# A nanobody on the helical face of an NTE family protein

The starting design is a 113-residue nanobody set against an NTE family protein from Bacillota, whose sequence here may cover just one domain. All structures and binding effects described below come from computation, and none has been measured.

Target: MSRPKIGLALSSGAARGLAHIGVLKVLEQEGIPVDFIAGSSMGSIIGVLYANGLNLDLCEQLAIRLKRKHWLDLTVPRRGFVIGDKVKELIGLLTHHKRLEELRIPTAVIATDLIAGERVVFTSGPIDEAVRASISIPGIFEPVRIGDRLLVDGGVIDRVPISVVREMGADFVIAVDVIPRISRVQVVNIFDVIAQTLGIMERELSNGQIRSADFVIHPDVSDISPTAFTRVEECIRRGEDEARAQVRQLKELIQNWQGESVNEFQNAE

Starting nanobody: QVQLVESGGGLVQPGRSLRLSCAASGYTERIFVAAWYRQAPGKQRELVASIYDDGETNYADSVKGRFTISRDNGKNTVYLQMNSLKPEDTAVYYCNVGLINYWGQGTQVTVSS

Predicted structure:
Amino acid sequence: MSRPKIGLALSSGAARGLAHIGVLKVLEQEGIPVDFIAGSSMGSIIGVLYANGLNLDLCEQLAIRLKRKHWLDLTVPRRGFVIGDKVKELIGLLTHHKRLEELRIPTAVIATDLIAGERVVFTSGPIDEAVRASISIPGIFEPVRIGDRLLVDGGVIDRVPISVVREMGADFVIAVDVIPRISRVQVVNIFDVIAQTLGIMERELSNGQIRSADFVIHPDVSDISPTAFTRVEECIRRGEDEARAQVRQLKELIQNWQGESVNEFQNAE
Amino acid sequence: QVQLVESGGGLVQPGRSLRLSCAASGYTERIFVAAWYRQAPGKQRELVASIYDDGETNYADSVKGRFTISRDNGKNTVYLQMNSLKPEDTAVYYCNVGLINYWGQGTQVTVSS
């Protein structure tokens, strides 16, 4: 029996999404193959870097040491507080200005068309452009104009893009969801308000969608603020711990796969 | 295509110094971060030092205060000044630039009496 084609759906989550690095480290260490990736927001950053073949230990070191000055370019607010040019440049440098279709693992980046109210799925084109659109958190980052579209964060419409990796051809979908059911953080400033509000809306929109994954890894980051880019090492460790606790069960499900997903006995889709 | 060539290793007595160099030919992007790694026999490759494009540096606890990473702003060359060498510094040393997943041959550093 050939193995299932494995899709990895990486959720939005702002700073909490750094836990994706820890999850991916465990999946790689345990020899779990990844055939397709889809990511929203921070999930898209981690997704394209992994698909580009960057060593995850090096990615972790970069994330821990990255200072605000390397990615934060504030402006007088009109459509957002952060211009986003610095983070786009960094993604471009780290991906060697490649296009999505050049990645060794087929990868989709999710954004939201603010005007049309529609999901936008990037599977080709410049990586830095797609990711910059995907991370444009409303009210925090300036939206990105591409042609006639005005794009914002992918978490707005598809925070855990399970259906996207399924459509790409995945037989078995692993979802990594870093948005906690209950947040235990203080809401101190306008960025916290915006990020927490979007997280609540995103969670409510995706409640049923999570059940369509064949396996869910849900790191416990409930006590870490979505804006806490100073708790990187902790976020990564939380992802690692959760994945390690679940990896034996994951391996069993993959090894015992018989050409049908667990959900397909009860669901045609 | 990017090629990484490490040099400057050798056999030295404890307490002596060495200066490692790394030439990154074919790398045409701005180097955001560069690093030195080492791998001793039977051990995993470990990060020794890193330097960002703004000059900020980071060091492993085992080498802090003894090693200095630097770079030539006009060239894609990265250096590691290694002072007060100890036997536990014995390893093959590798450089990396831009987090690319390519490794050169490395340069052997052996510290023994």

Residues are numbered sequentially along each chain, not by an antibody scheme.

The nanobody covers a leucine-rich, largely helical surface bordered by polar residues. In CDR1, F32 rests on the target's L62, L66, H70 and L90, while Y27, E29 and R30 reach toward its H96, H97 and E89. CDR2 lies along the target's basic stretch from R65 to K69. In CDR3, L99 meets the target's L54, L58 and L94, and the framework residues Y37 and L47 cover its L58 and Q61.

Each mutant changes one nanobody residue and is compared with the template, the best design up to that point.

## The rim of the leucine patch

The CDR3 mutation G98K makes the modelled interaction weaker. G98 only grazes the target's L94, and with lysine there the complex can no longer be placed reliably. A long, charged side chain may be hard to accommodate so close to the leucines, or the loop may need the backbone freedom of glycine.

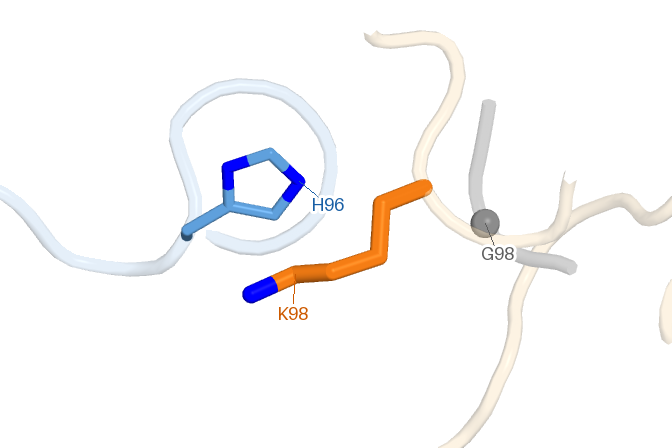
G98K near the target's H96, with the old side chain in gray, the new one in orange and target residues in blue. Each close-up shows one of several predicted models, with close polar atoms joined by dashes; the text goes by what most predictions agree on, which may be fewer bonds.

With N58S, in CDR2, predicted binding is essentially unchanged. The asparagine both lies against the target's R65 and hydrogen-bonds to it, whereas the shorter serine keeps only the bond. Nearby, the nanobody's D54 loses its hydrogen bond to the target's H70. These losses appear to cost little, but the mutation is not carried forward.

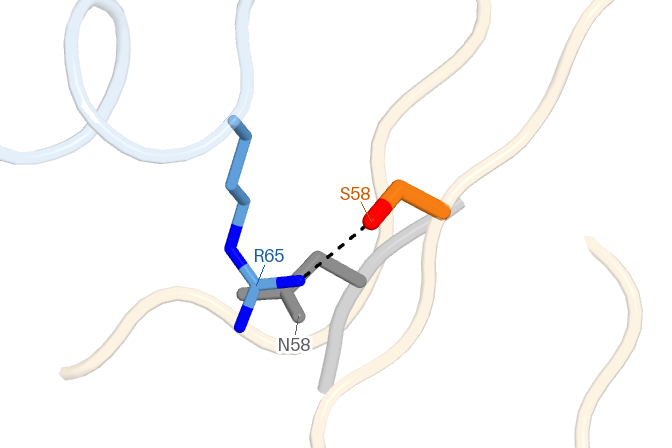
N58S beside the target's R65.

The predicted effect of R30I, in CDR1, is negative. Arginine suits this spot in two ways: its charged tip forms a salt bridge with the target's E89, and its long side chain lies against L93. Isoleucine is nonpolar and cannot pair with glutamate. The mutant has no dependable binding geometry, so the cause is uncertain, though the missing charge is a natural suspect.

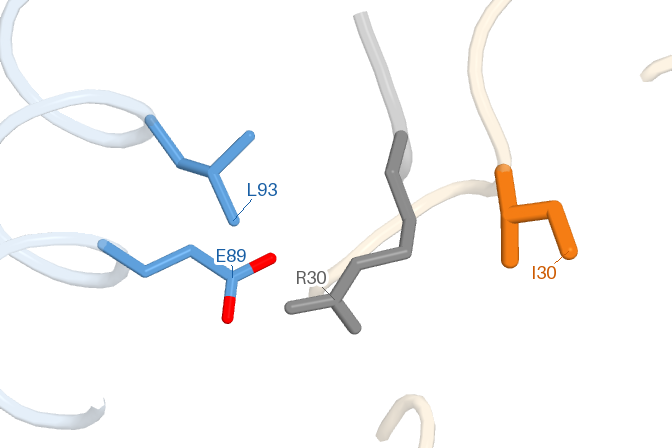
R30I, laid onto the earlier design's pose, with the target's E89 and L93.

E56P, in CDR2, is predicted to bind more weakly. The glutamate sits against the target's K67, in a positively charged neighbourhood that includes K69. Proline removes the negative charge and also constrains the backbone. Either change could be why the model fails to settle on a complex.

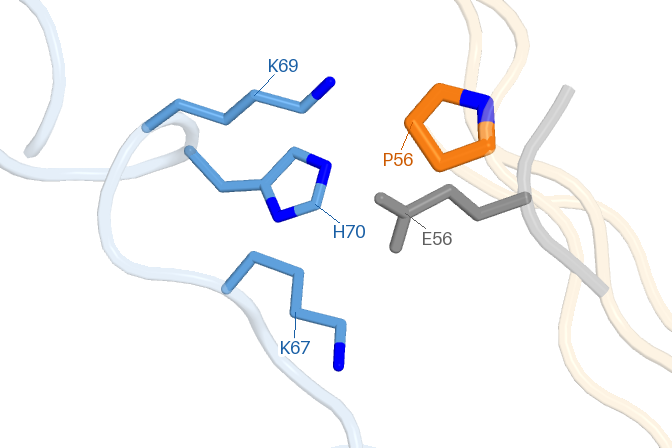
E56P with the target's K67, K69 and H70.

## The target's H96 and K67 loops

The modelled interface deteriorates with I100K. This CDR3 isoleucine leans on the target's H96, and the lysine mutant cannot be positioned with confidence. Exchanging a compact hydrophobic group for a flexible cation may spoil the local fit, much as seems to happen at position 98.

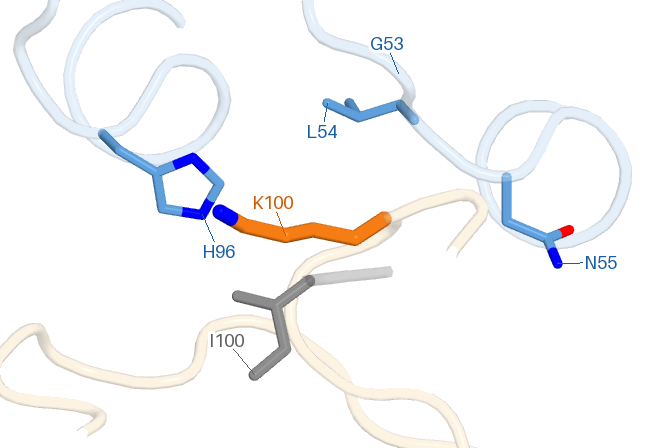
I100K among the target's G53, L54, N55 and H96.

Y27V, in CDR1, also has a negative predicted effect. The tyrosine lies against the same target histidine, H96, offering it a broad aromatic surface. Valine is much shorter and has neither ring nor hydroxyl. It plausibly falls short of the histidine, although the mutant's placement is too uncertain to show this.

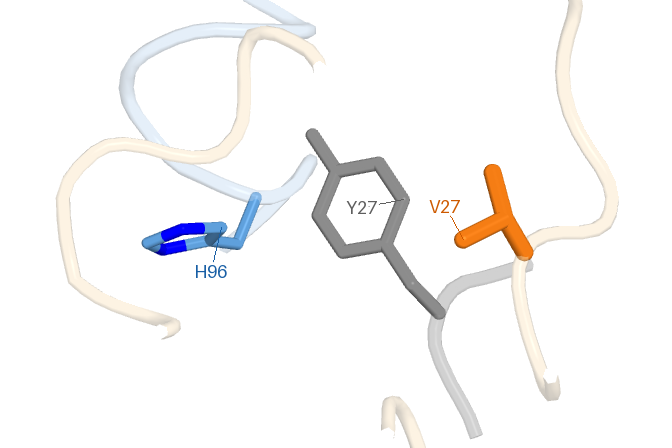
Y27V next to the target's H96.

For E56Q, the modelled interaction gets weaker. Glutamine preserves nearly the size and shape of the glutamate that contacts the target's K67, yet no reliable complex emerges. Proline and glutamine have little in common except that both remove the charge, which suggests that an acid is what suits this lysine-rich edge. The starting design remains the template.

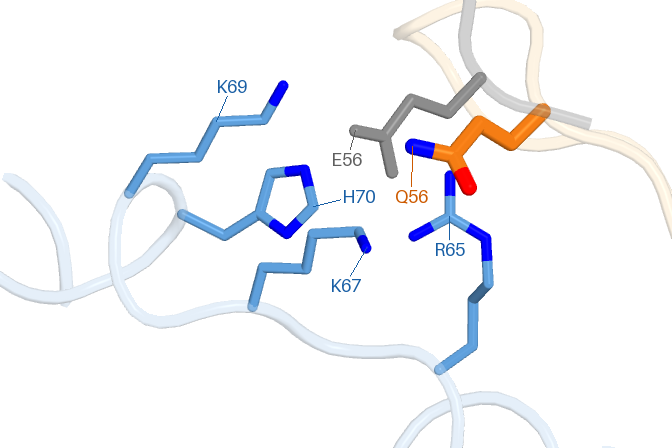
E56Q with the target's R65, K67, K69 and H70.

## CDR2 along the R65 helix

N58Y is predicted to bind much more tightly and becomes the template. Like asparagine, tyrosine hydrogen-bonds to the target's R65 and rests against it, so the kinds of contact alone do not explain the gain. An aromatic ring can offer arginine a broad face and a cation–π attraction, which neither asparagine nor serine provides.

The surroundings shift as well. The nanobody's L47 now reaches R65, its N96 meets the target's L58, and its F32 trades the target's L62 for L93. I100 loses contact with H96. Some of the benefit may come from this reseating.

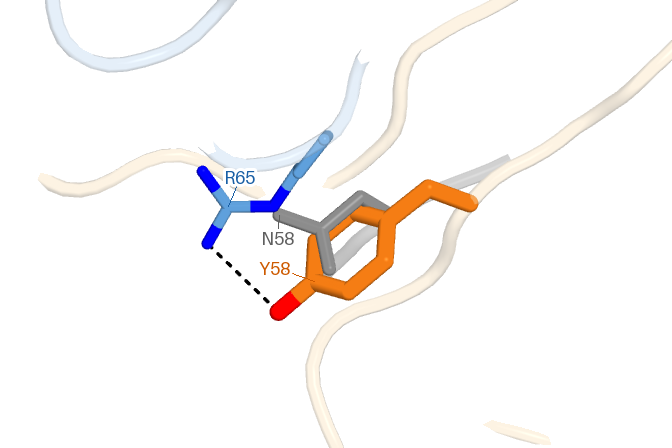
N58Y beside the target's R65.

Y52F improves the modelled interface and is kept alongside Y58. In the template, Y52 touches the target's L62 and H70. Phenylalanine retains these and adds R65 and L66, while the nanobody's F32 regains L62. Without the hydroxyl, the ring can probably settle more snugly into this leucine-lined spot.

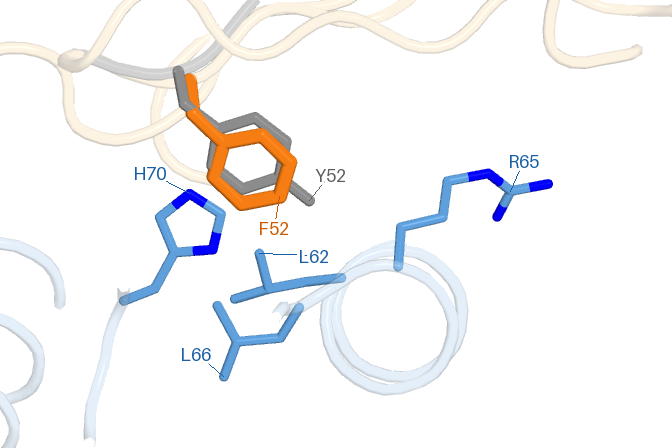
Y52F with the target's L62, R65, L66 and H70.

With F52A, the modelled interaction becomes far weaker. A methyl group replaces the ring that spans the target's L62, R65, L66 and H70, and no trustworthy arrangement of the two proteins remains. Taken together, tyrosine, phenylalanine and alanine imply that the position needs bulk, preferably without a polar tip. F52 stays.

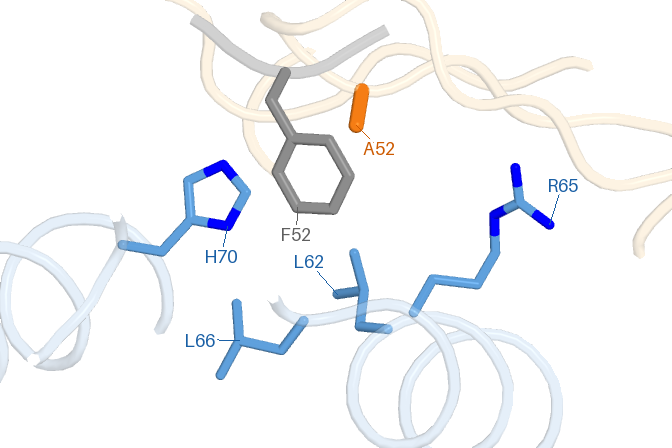
F52A with the target's L62, R65, L66 and H70.

## CDR1 across the site

E29G leaves the modelled interface about as good as before. The glutamate lies against the target's H96 and H97 and hydrogen-bonds to H97, whereas glycine makes no lasting contact. A polar contact at the rim may yield little net benefit because water can satisfy the same groups. The template keeps E29.

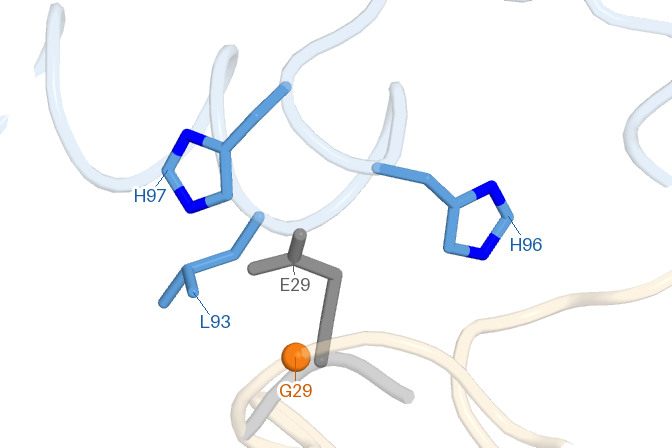
E29G near the target's L93, H96 and H97.

The predicted effect of Y27F is negative. Tyrosine rests on the target's H96, but phenylalanine only brushes it. With the valine result, this suggests that the whole tyrosine matters, perhaps for the reach or polarity of its hydroxyl, although no hydrogen bond to the target is seen. The same exchange that helps at position 52 is thus unfavorable beside this loop histidine.

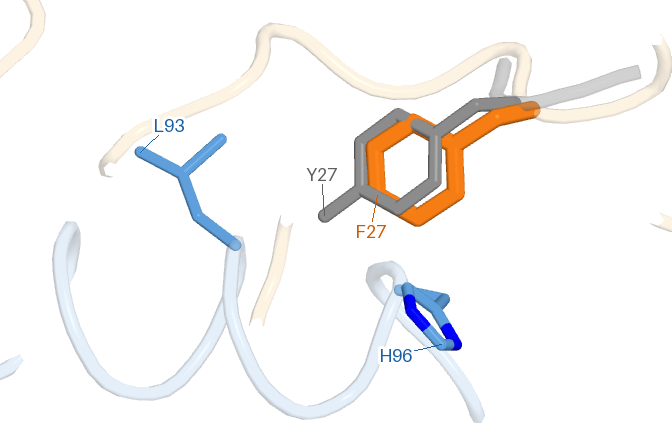
Y27F near the target's L93 and H96.

R30I, now made on the template carrying F52 and Y58, is again predicted to bind more weakly. This time the contacts can be read: the salt bridge to the target's E89 is gone, and isoleucine scarcely reaches L93. A more hydrophobic residue apparently cannot replace arginine's combination of length and charge.

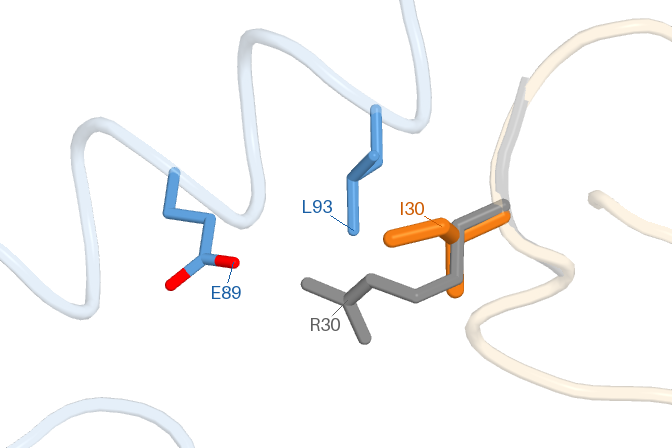
R30I with the target's E89 and L93.

V33W makes the modelled interaction much stronger and is adopted. Valine touches only the target's L62, while tryptophan keeps that contact and extends to Q61. The large indole ring probably fills space along the helix that valine leaves open. The gain comes even though the nanobody's E56 gives up a salt bridge with the target's K67; in the resulting complex it pairs with K69.

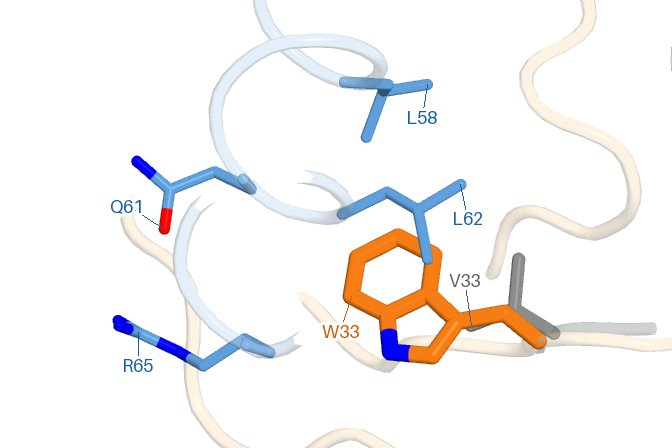
V33W with the target's L58, Q61, L62 and R65.

## The assembled interface

The best design overall combines V33W, Y52F and N58Y. It is predicted to bind far more tightly than the starting nanobody, and its interface is modelled with confidence.

Final nanobody: QVQLVESGGGLVQPGRSLRLSCAASGYTERIFWAAWYRQAPGKQRELVASIFDDGETYYADSVKGRFTISRDNGKNTVYLQMNSLKPEDTAVYYCNVGLINYWGQGTQVTVSS

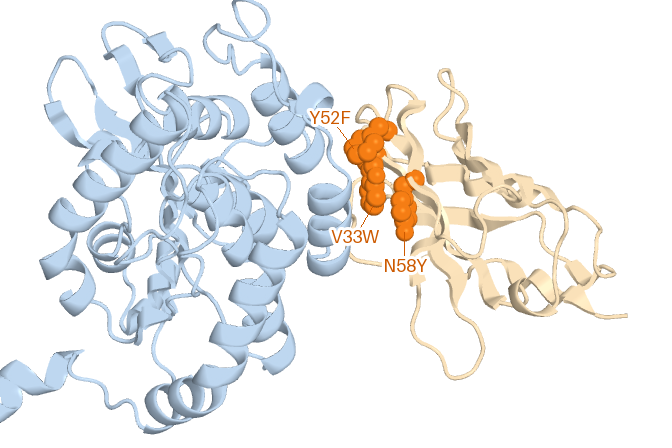
The whole final complex, with the target in pale blue, the nanobody in pale orange and the side chains that differ from the start as orange spheres.

## What this target wants

The predictions favor aromatic side chains along the target's Q61 to H70 stretch: tryptophan at nanobody position 33 over Q61 and L62, phenylalanine at 52 against L62 and L66, and tyrosine at 58 beside R65. The nanobody's F32 and L99 also cover much of the leucine patch, and D54 pairs with the target's K69, though none of these is tested by mutation.

Around that core, the predictions favor arginine at 30 opposite the target's E89, glutamate at 56 near its lysines, and tyrosine at 27 by its H96. Position 29 tolerates losing its side chain. They weigh against shrinking the ring at 52, removing the charge at 30 or 56, replacing Y27 with valine or phenylalanine, and putting lysine at 98 or 100 in CDR3.